The target is a DUF2922 domain-containing protein from an uncultured Clostridium species, and the sequence used here may be a single domain of it. Its site combines a lysine-rich strand with neighbouring loops. The binder is an antibody Fv. All structures and outcomes described here are computational predictions, and none has been measured.

Target: MFEKVLVMTFTNGTGKKFSLKLKDLVEDLDQVALVEIMDTIIENEIFTVGDYPLIEKVKCELIATETTPFKVA

Starting design: VH: QVQLQQSGAELVRPGASVTLSCKASGYYIVIFEIHWVKQTPVHGLEWIGTIDTDDGKTAYNQKFKGKAILTAGKSSSTAYMELRSLTSEDSAVYYCTGDDGSGWYWGQGTLVTVSA VL: DVVMTQTPLSLPVSLGDQASISCRSSQSLLEKYGHNLLHWYLQKPGQSPNLLIYKASKRFSGVPDRFSGSGSGTDFTLKISRVEAEDLGVYFCSQDYQSPWTFGGGTKLEIK

Modelled complex:
């Protein structure tokens, strides 16, 4: 079983770090598309944390989890 | 929409140590800055320290250096506080808080009772 | 350290009265983006503190509009226009402008 979560980390107007999670991501996104998504979030103030807009990109991580079951009986 | 869930009450003997936990959860957002606060009738609310659960960086109130040790879980959703060398003066309610830059979201508190 | 001085310590009121609580800081809490880093919390009996007002004047989500905050710099006020029974508890101001973060001593709102 394979799950993908995109975790985008920003700073807000206070300089504190926050991440937004995008769950159930199925398609592969290249670096250009990821940067464009993050820039869109900043430019359109789509998300705010505590009334501060997100202002700076810090990092972007794709967390993929694979569960490999092993038979024990 | 951020919630903080703390571990249950502790009854411990003097000289022991205890570790309290705090799990922050939000559906779309992760807050990394977690503070710990002590509440007693005598001293009111006292800030103990802060941990950034993303990188593990800490800052401590000088008063609590050596008493409290803050750590973070690898998942960045859980913060821990170890209280060392417990005395009756450490009996208190301990809160964790999430800081989003505007104000604090408080956990439900963990009662620590130090009894001989 | 920034000292937070709250007055009064105890505030007995009748239901429907207006209540006013003062918080004074030993230095300005106004930061470079124009926000006052002063926050108000209510701790009801048996509960943890809950955020009411952040950045001196902004009501947190779900907080009734009978609560209002005002002030800037070093002098801040929390007002409750019509006190209800559910407003009982201890009110704290706090600052997160300068480490260590500090709290006012609390104001107990109680019904006569």
């Amino acid at each position: 079983m394979f799950e993908k979560v995109l975790v985008m980390t920003f700073t807000n107007g206070t300089g504190k770090k926050f991440s937004l999670k995008l769950k159930d991501l199925v398609e592969d996104l290249d670096q250009v598309a990821l940067v464009e998504i993050m820039d869109t979030i900043i430019e359109n103030e789509i998300f705010t944390v505590g009334d501060y807009p997100l202002i700076e990109k810090v990092k972007c991580e794709l967390i993929a989890t694979e569960t490999t079951p092993f038979k024990v009986a | 929409q951020v919630q903080l869930q703390q571990s249950g009450a502790e009854l411990v003997r003097p000289g022991a140590s205890v570790t309290l936990s705090c799990k922050a959860s939000g559906y779309y957002i992760v807050i990394f800055e977690i503070h710990w606060v002590k509440q007693t009738p005598v001293h009111g609310l006292e800030w103990i320290g802060t941990i950034d659960t993303d990188d593990g960086k800490t800052a401590y109130n000088q008063k609590f250096k050596g008493k409290a040790i803050l750590t973070a879980g690898k998942s960045s959703s859980t913060a821990y506080m170890e209280l060392r060398s417990l005395t009756s003066e450490d009996s208190a309610v301990y809160y964790c808080t999430g800081d989003d830059g505007s104000g604090w979201y408080w956990g439900q508190g963990t009662l620590v009772t130090v009894s001989a | 350290d920034v000292v937070m001085t709250q007055t009064p310590l105890s505030l007995p009121v009748s239901l429907g009265d207006q209540a006013s609580i003062s918080c004074r800081s030993s230095q300005s809490l106004l930061e470079k983006y124009g926000h006052n880093l002063l926050h108000w919390y209510l701790q009801k009996p048996g509960q943890s503190p809950n955020l009411l007002i952040y950045k001196a004047s902004k009501r947190f989500s779900g907080v009734p509009d009978r609560f209002s905050g005002s002030g800037s710099g070093t002098d801040f006020t929390l007002k409750i226009s019509r006190v209800e029974a559910e407003d009982l508890g201890v009110y704290f101001c706090s600052q997160d402008y300068q480490s260590p973060w500090t709290f006012g001593g609390g104001t107990k709102l109680e019904i006569k």

Numbering runs sequentially along each chain. At the start, heavy-chain CDR-H1 lies along the target strand, with Tyr28 and Val30 making backbone hydrogen bonds to target Lys21 and Ser19. Heavy-chain Glu33 and Asp99 pair with target Lys16, while CDR-H2 aspartates meet target Lys17 and Lys59. The light chain faces the target loop from Gly50 to Tyr52. Each variant is built on, and compared with, the best design so far, called the reference.

## Heavy-chain Phe32

Mutating heavy-chain Phe32 to His, in CDR-H1, is predicted to be beneficial. Phenylalanine rests against target Thr9, Lys17, Phe18 and Ser19. Histidine keeps the last three contacts and adds a hydrogen bond to Ser19 and a backbone pairing with Lys17. A ring that can both pack and hydrogen-bond probably suits this partly polar surface. The variant becomes the reference.

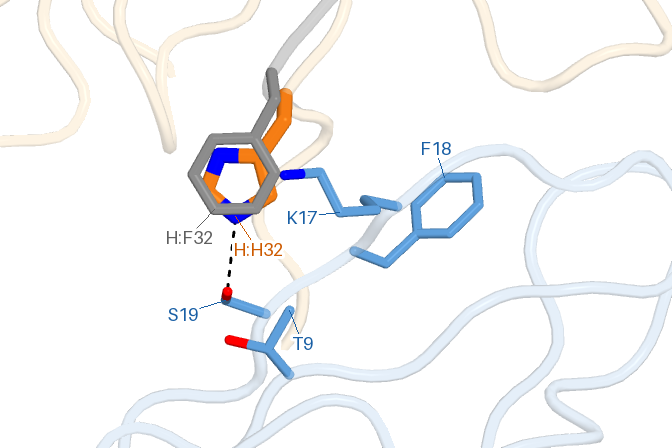
Heavy-chain Phe32 to His beside target Thr9, Lys17, Phe18 and Ser19, with the old side chain gray, the new one orange and target residues blue. These views use one predicted model apiece and draw its polar contacts as dashes; a bond that most other predictions lack is treated as absent in the text.

## Heavy-chain Gly101

Heavy-chain Gly101 to Ala, in CDR-H3, ranks worse and is dropped. The glycine only grazes target Thr14, Lys16 and Tyr52, and the variant has no reliably modelled binding mode. The loop may need glycine's flexibility or lack room for a methyl group.

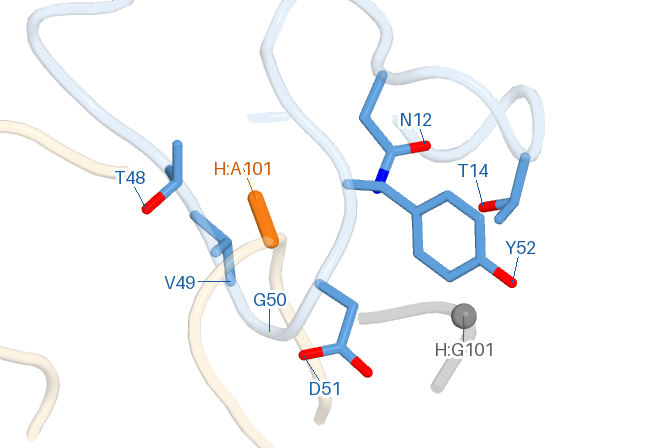
Heavy-chain Gly101 to Ala, overlaid on the reference pose near target Thr14, Gly50, Asp51 and Tyr52.

## Heavy-chain Tyr28

Changing heavy-chain Tyr28 to Phe is predicted to be neutral. Both residues touch target Phe47 and pair with the backbone of Lys21, and phenylalanine also leans on Leu20 and Lys21. The hydroxyl appears dispensable, but the reference keeps tyrosine.

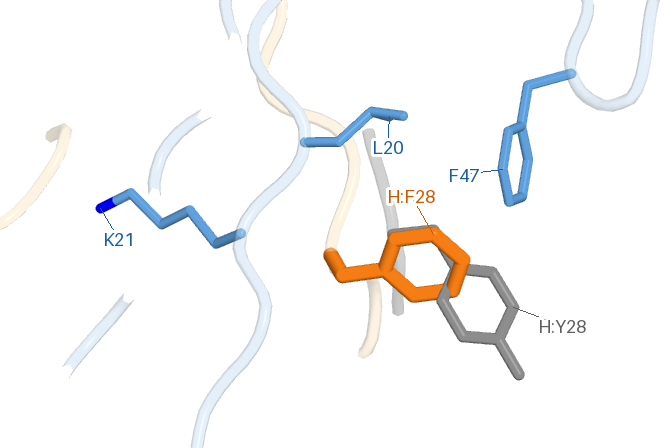
Heavy-chain Tyr28 to Phe with target Leu20, Lys21 and Phe47.

## Heavy-chain Ile31

Heavy-chain Ile31 to Tyr underperforms in silico. Isoleucine sits against target Phe18 and Val49, whereas the tyrosine variant cannot be placed with confidence. The larger, more polar side chain may not fit this hydrophobic patch, and isoleucine stays.

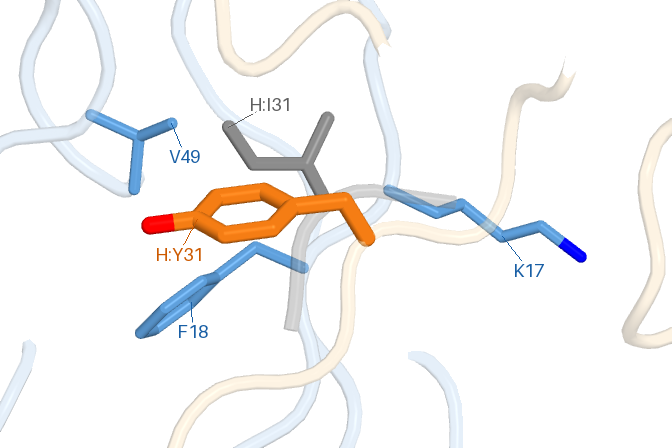
Heavy-chain Ile31 to Tyr with target Lys17, Phe18 and Val49.

## Heavy-chain Asp55 and Asp99, light-chain Lys55 and Phe60

A variant combining heavy-chain Asp55 to Asn and Asp99 to Arg with light-chain Lys55 to Arg and Phe60 to Ser is disfavored by the calculation. In the reference, the aspartates form salt bridges with target Lys17 and Lys16, light-chain Lys55 hydrogen-bonds to target Tyr52, and Phe60 has no lasting contact. No dependable pose emerges. Removing two negative charges and adding a positive one plausibly suits the lysines poorly, though no single mutation can be blamed. None is kept.

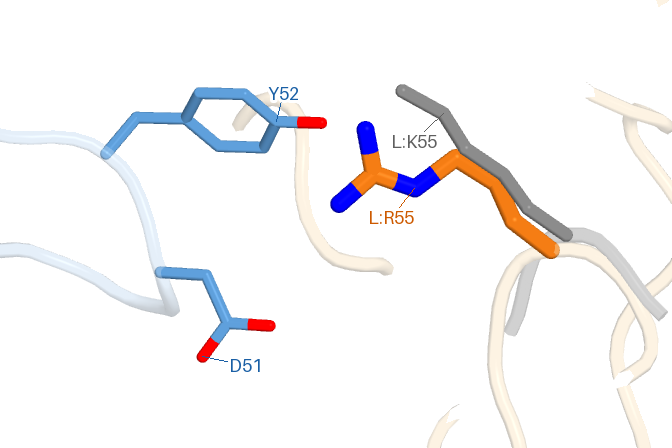
Light-chain Lys55 to Arg, overlaid on the reference pose beside target Asp51 and Tyr52.

## Heavy-chain Ile31 again

With heavy-chain Ile31 to Val, the ranking is essentially unchanged. The shorter side chain loses steady contact with target Phe18 and Val49, and two hydrogen bonds to the target loop disappear elsewhere. The contacts do not explain the tolerance, but this position seems to accept trimming more readily than enlargement. The reference stands.

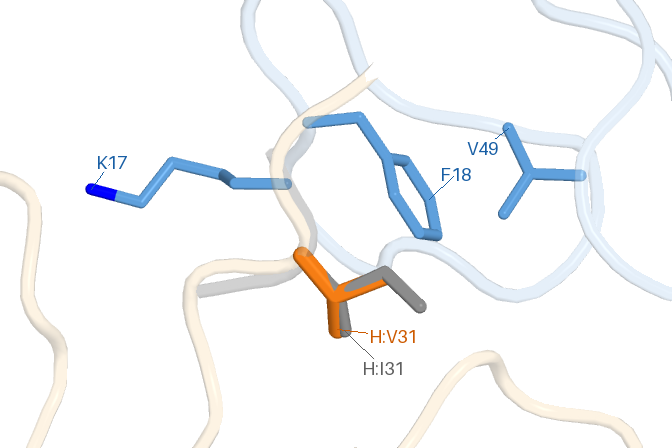
Heavy-chain Ile31 to Val with target Lys17, Phe18 and Val49.

## Heavy-chain Ile29 and Asp54

Together, heavy-chain Ile29 to Leu and Asp54 to Glu give a better predicted binder. In CDR-H1, residue 29 keeps target Val49 and exchanges Leu20 for Phe18. In CDR-H2, glutamate preserves the salt bridges to target Lys17 and Lys59, adds packing against Lys59, and avoids the aspartate's close approach to the like-charged target Glu61. Either improved packing or eased repulsion could account for the gain. Both mutations enter the reference.

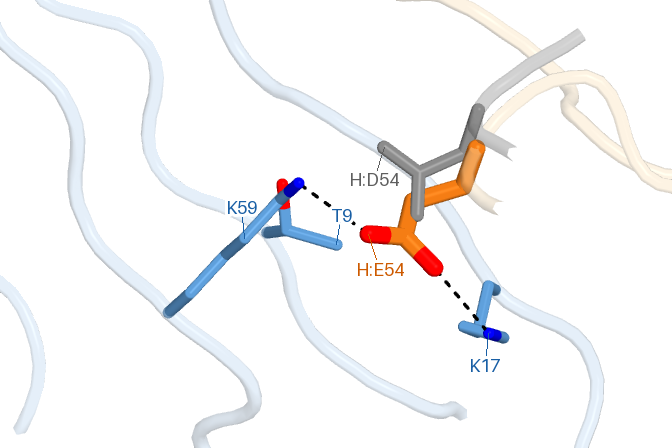
Heavy-chain Asp54 to Glu with target Thr9, Lys17 and Lys59.

## Heavy-chain Leu29

Heavy-chain Leu29 to Gln is predicted to be deleterious. Leucine's packing on target Phe18 and Val49 gives way to glancing contact with Ser19 and Leu20, and heavy-chain His32 loses its backbone bond to target Lys17. A hydrophobic anchor here may help hold CDR-H1 against the strand. Leucine is retained.

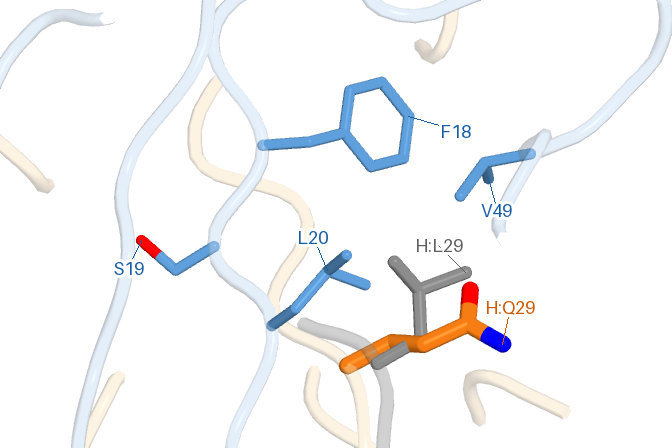
Heavy-chain Leu29 to Gln with target Phe18, Ser19, Leu20 and Val49.

## Heavy-chain Leu29, Val30, Ile31 and Asp52

The heavy-chain combination of Leu29 to Val, Val30 to Asp, Ile31 to Met and Asp52 to Tyr ranks far worse and is discarded. The first three residues normally cover target Phe18, Ser19, Lys21 and Val49, with Val30 also bonded to the strand's backbone, while Asp52 only brushes target Lys17. The variant's placement is too uncertain to interpret. Aspartate favors strand conformations less than valine does, which may contribute, but the effects cannot be separated.

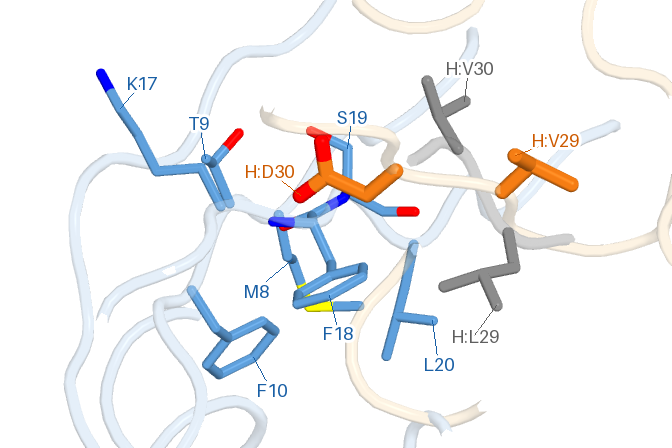
Heavy-chain Val30 to Asp and Leu29 to Val, overlaid on the reference pose near target Lys17, Phe18, Ser19 and Leu20.

## Light-chain Glu31

Light-chain Glu31 to Asp, in CDR-L1, leaves the ranking about level. Glutamate has no persistent target contact, whereas aspartate hydrogen-bonds to target Tyr52. An exposed bond may gain little over one to water. The reference is unchanged.

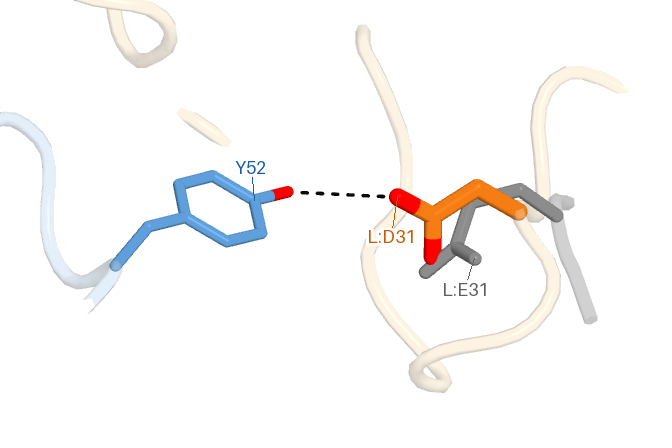
Light-chain Glu31 to Asp beside target Tyr52, with the earlier binder overlaid on the new pose.

## Heavy-chain Glu33

The calculation is indifferent to heavy-chain Glu33 to Pro. Proline still packs against target Lys16 but gives up the salt bridge, and heavy-chain Leu29 loses touch with target Phe18. This charge pair seems expendable, perhaps because heavy-chain Asp99 also serves Lys16. Glutamate remains in the reference.

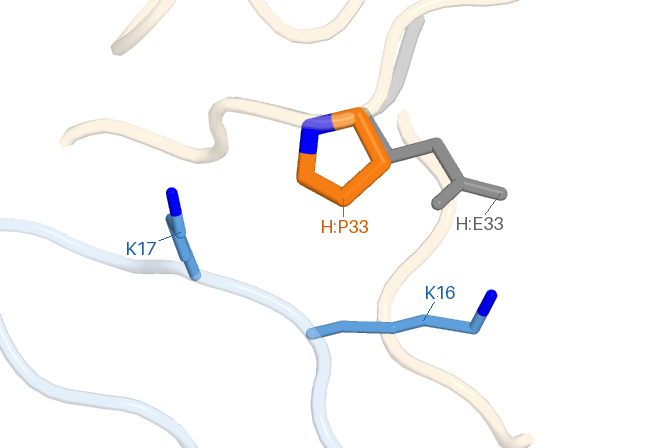
Heavy-chain Glu33 to Pro with target Lys16 and Lys17.

## Heavy-chain Asp99

Heavy-chain Asp99 to Phe, in CDR-H3, yields a poorer predicted binder and is set aside. Packing replaces the salt bridge to target Lys16. Heavy-chain Gly101 gains a backbone bond to target Asp51, but heavy-chain Ile31 loses target Phe18 and heavy-chain His32 loses its backbone bond to target Lys17. The bulky ring may unsettle the neighbouring CDR-H1.

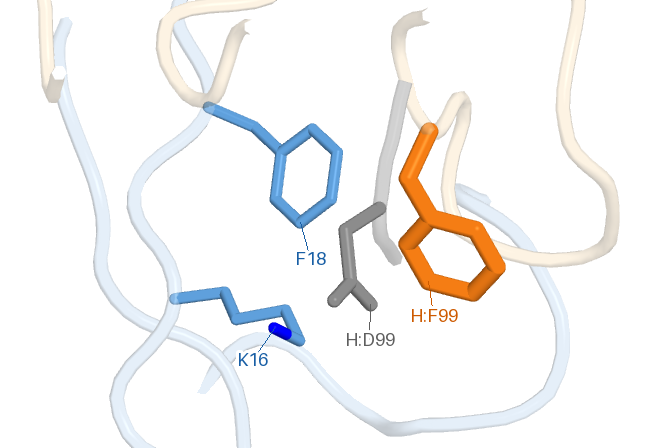
Heavy-chain Asp99 to Phe with target Lys16 and Phe18.

## Heavy-chain Tyr28, Glu33 and Asp99, light-chain Lys55

Heavy-chain Tyr28 to Val, Glu33 to Leu and Asp99 to Glu, joined by light-chain Lys55 to Tyr, are strongly disfavored by the calculation. The original residues supply the backbone bond to target Lys21, both salt bridges to target Lys16 and a hydrogen bond to target Tyr52. The model finds no convincing arrangement for the variant. Disturbing three regions at once may be too much, and the set is not adopted.

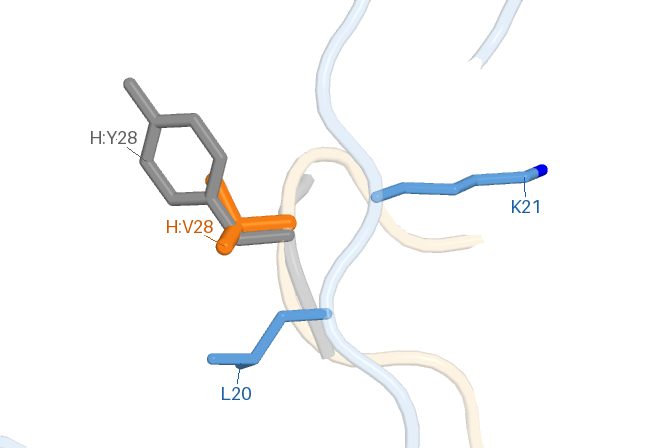
Heavy-chain Tyr28 to Val with target Leu20 and Lys21.

## Heavy-chain Leu29, Asp55 and Asp99, light-chain Tyr54

Combining heavy-chain Leu29 to Trp, Asp55 to Tyr and Asp99 to Tyr with light-chain Tyr54 to Arg ranks worse. The pose shifts. Tryptophan leaves target Phe18 and Val49 and scarcely reaches Ser19, the new tyrosines forfeit salt bridges to target Lys17 and Lys16, and further CDR-H1 contacts go. The framework arginine turns a hydrogen bond with target Asp51 into a salt bridge, which apparently cannot offset these losses. The reference holds.

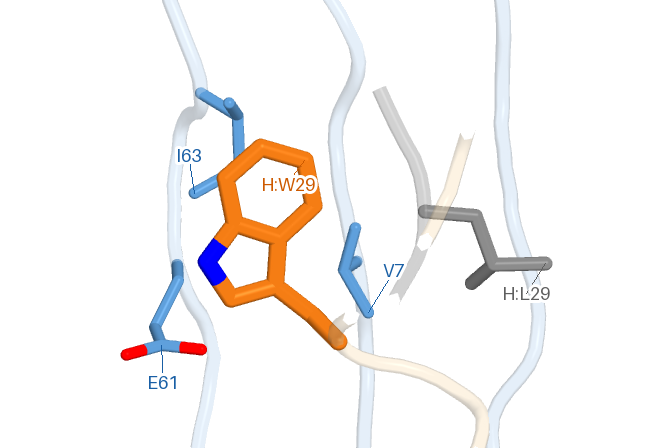
Heavy-chain Leu29 to Trp near target Val7, Glu61 and Ile63, with the earlier binder overlaid on the new pose.

## Heavy-chain His32 and Ser102

Paired heavy-chain mutations His32 to Asn and Ser102 to Asn underperform in silico and are not retained. Asn32 still hydrogen-bonds to target Lys17 and Ser19 but no longer packs on Phe18 or Ser19, and heavy-chain Leu29 and Ile31 also lose target Phe18. Residue 102 only skims the target loop in either form. This suggests that histidine's ring matters alongside its polarity, although the mutation is not tested alone.

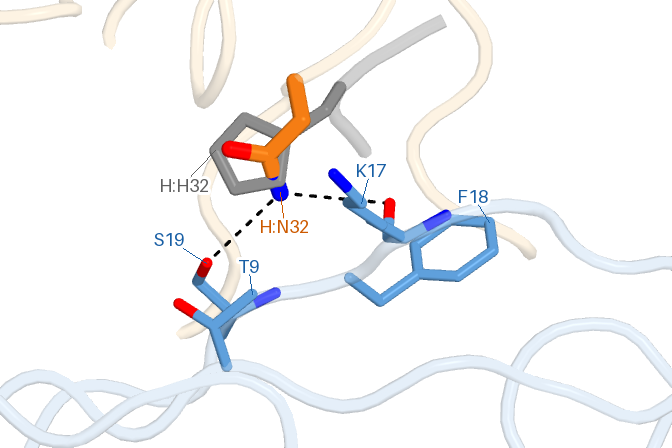
Heavy-chain His32 to Asn with target Thr9, Lys17, Phe18 and Ser19.

## Light-chain His35

Light-chain His35 to Tyr, in CDR-L1, outperforms the reference in silico and replaces it. Histidine by now has no stable target contact, and tyrosine makes only a faint one with target Tyr52. A larger ring may complement that loop, but so little contact does not explain the gain.

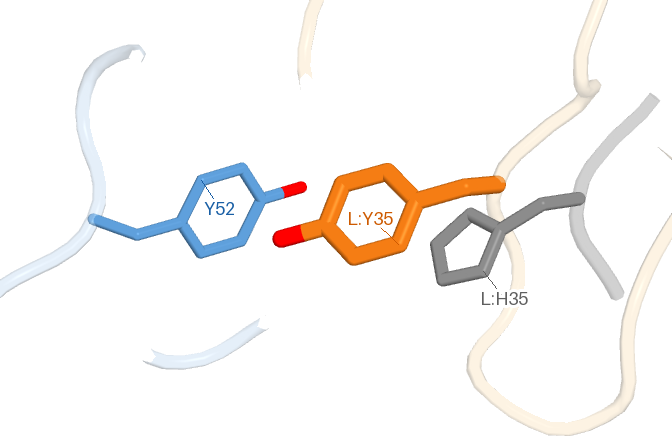
Light-chain His35 to Tyr beside target Tyr52.

## Heavy-chain Asp99, light-chain Leu30, Glu31 and Trp101

Heavy-chain Asp99 to Thr, with light-chain Leu30 to Val, Glu31 to Asp and Trp101 to Leu, is favored by the calculation. Threonine keeps aspartate's packing on target Lys16 without the salt bridge. Light-chain Asp31 again bonds to target Tyr52, while light-chain residues 30 and 101 make no steady contact before or after.

CDR-H3 also rearranges its contacts. Heavy-chain Asp100 gives up contacts with target Asn12 and Phe18 and trades packing on Gly50 for a backbone pairing, while heavy-chain Gly101 and Ser102 gain hydrogen bonds to target Asp51. This may underlie the gain, but credit belongs to the set, especially as Asp31 alone was neutral earlier. All four mutations are kept.

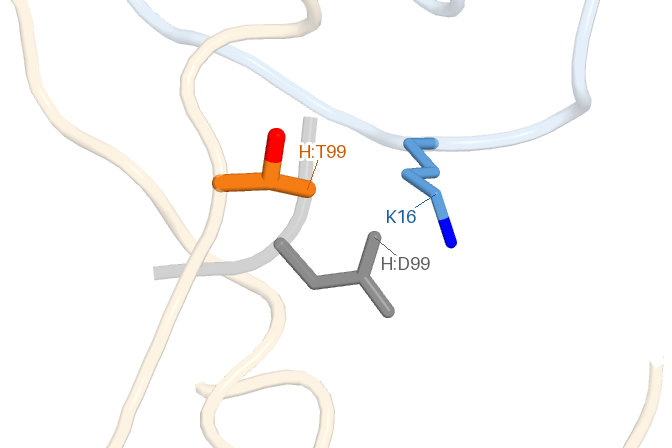
Heavy-chain Asp99 to Thr beside target Lys16.

## The resulting design

This last variant is the best overall and ranks far better than the start, with a moderately confident predicted interface. It carries heavy-chain Leu29, His32, Glu54 and Thr99, and light-chain Val30, Asp31, Tyr35 and Leu101.

Final design: VH: QVQLQQSGAELVRPGASVTLSCKASGYYLVIHEIHWVKQTPVHGLEWIGTIDTEDGKTAYNQKFKGKAILTAGKSSSTAYMELRSLTSEDSAVYYCTGTDGSGWYWGQGTLVTVSA VL: DVVMTQTPLSLPVSLGDQASISCRSSQSLVDKYGYNLLHWYLQKPGQSPNLLIYKASKRFSGVPDRFSGSGSGTDFTLKISRVEAEDLGVYFCSQDYQSPLTFGGGTKLEIK

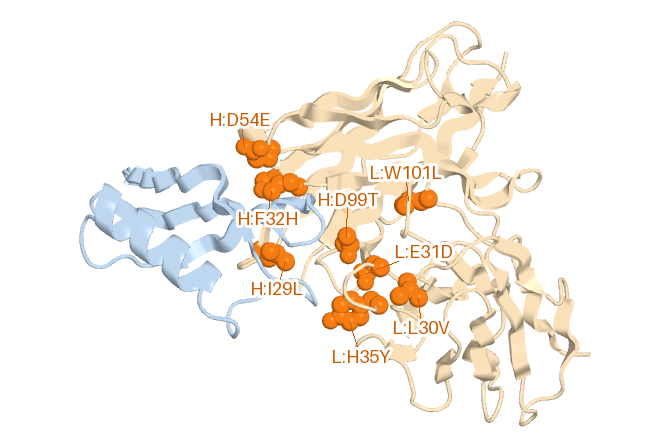
The final complex, with the target pale blue, the binder pale orange and side chains that differ from the start as orange spheres.

## What the target asks of a binder

The predictions favor a CDR-H1 that pairs with the target strand, with heavy-chain residues 28, 30 and 32 bonding to the backbone of target Lys21, Ser19 and Lys17. Either Tyr or Phe serves at 28. Medium aliphatic side chains at 29 and 31 suit the target's Phe18 and Val49 patch, and histidine at 32 offers both packing and hydrogen bonding.

Every reference has acids at heavy-chain 54 and 55, which face target Lys17 and Lys59. Target Lys16 is less demanding, since either of its salt bridges can be given up in a suitable setting. The target loop from Gly50 to Tyr52 is best met by CDR-H3 backbone bonds, with glycine at heavy-chain 101, and by a light chain offering Tyr35 together with Lys55 and Lys58, which pair with target Asp51.

In the heavy chain, the predictions argue against glutamine at 29, tyrosine at 31, a bulky aromatic at 99 and even alanine at 101. They also discourage combinations that remove several acids or rework several strand contacts at once.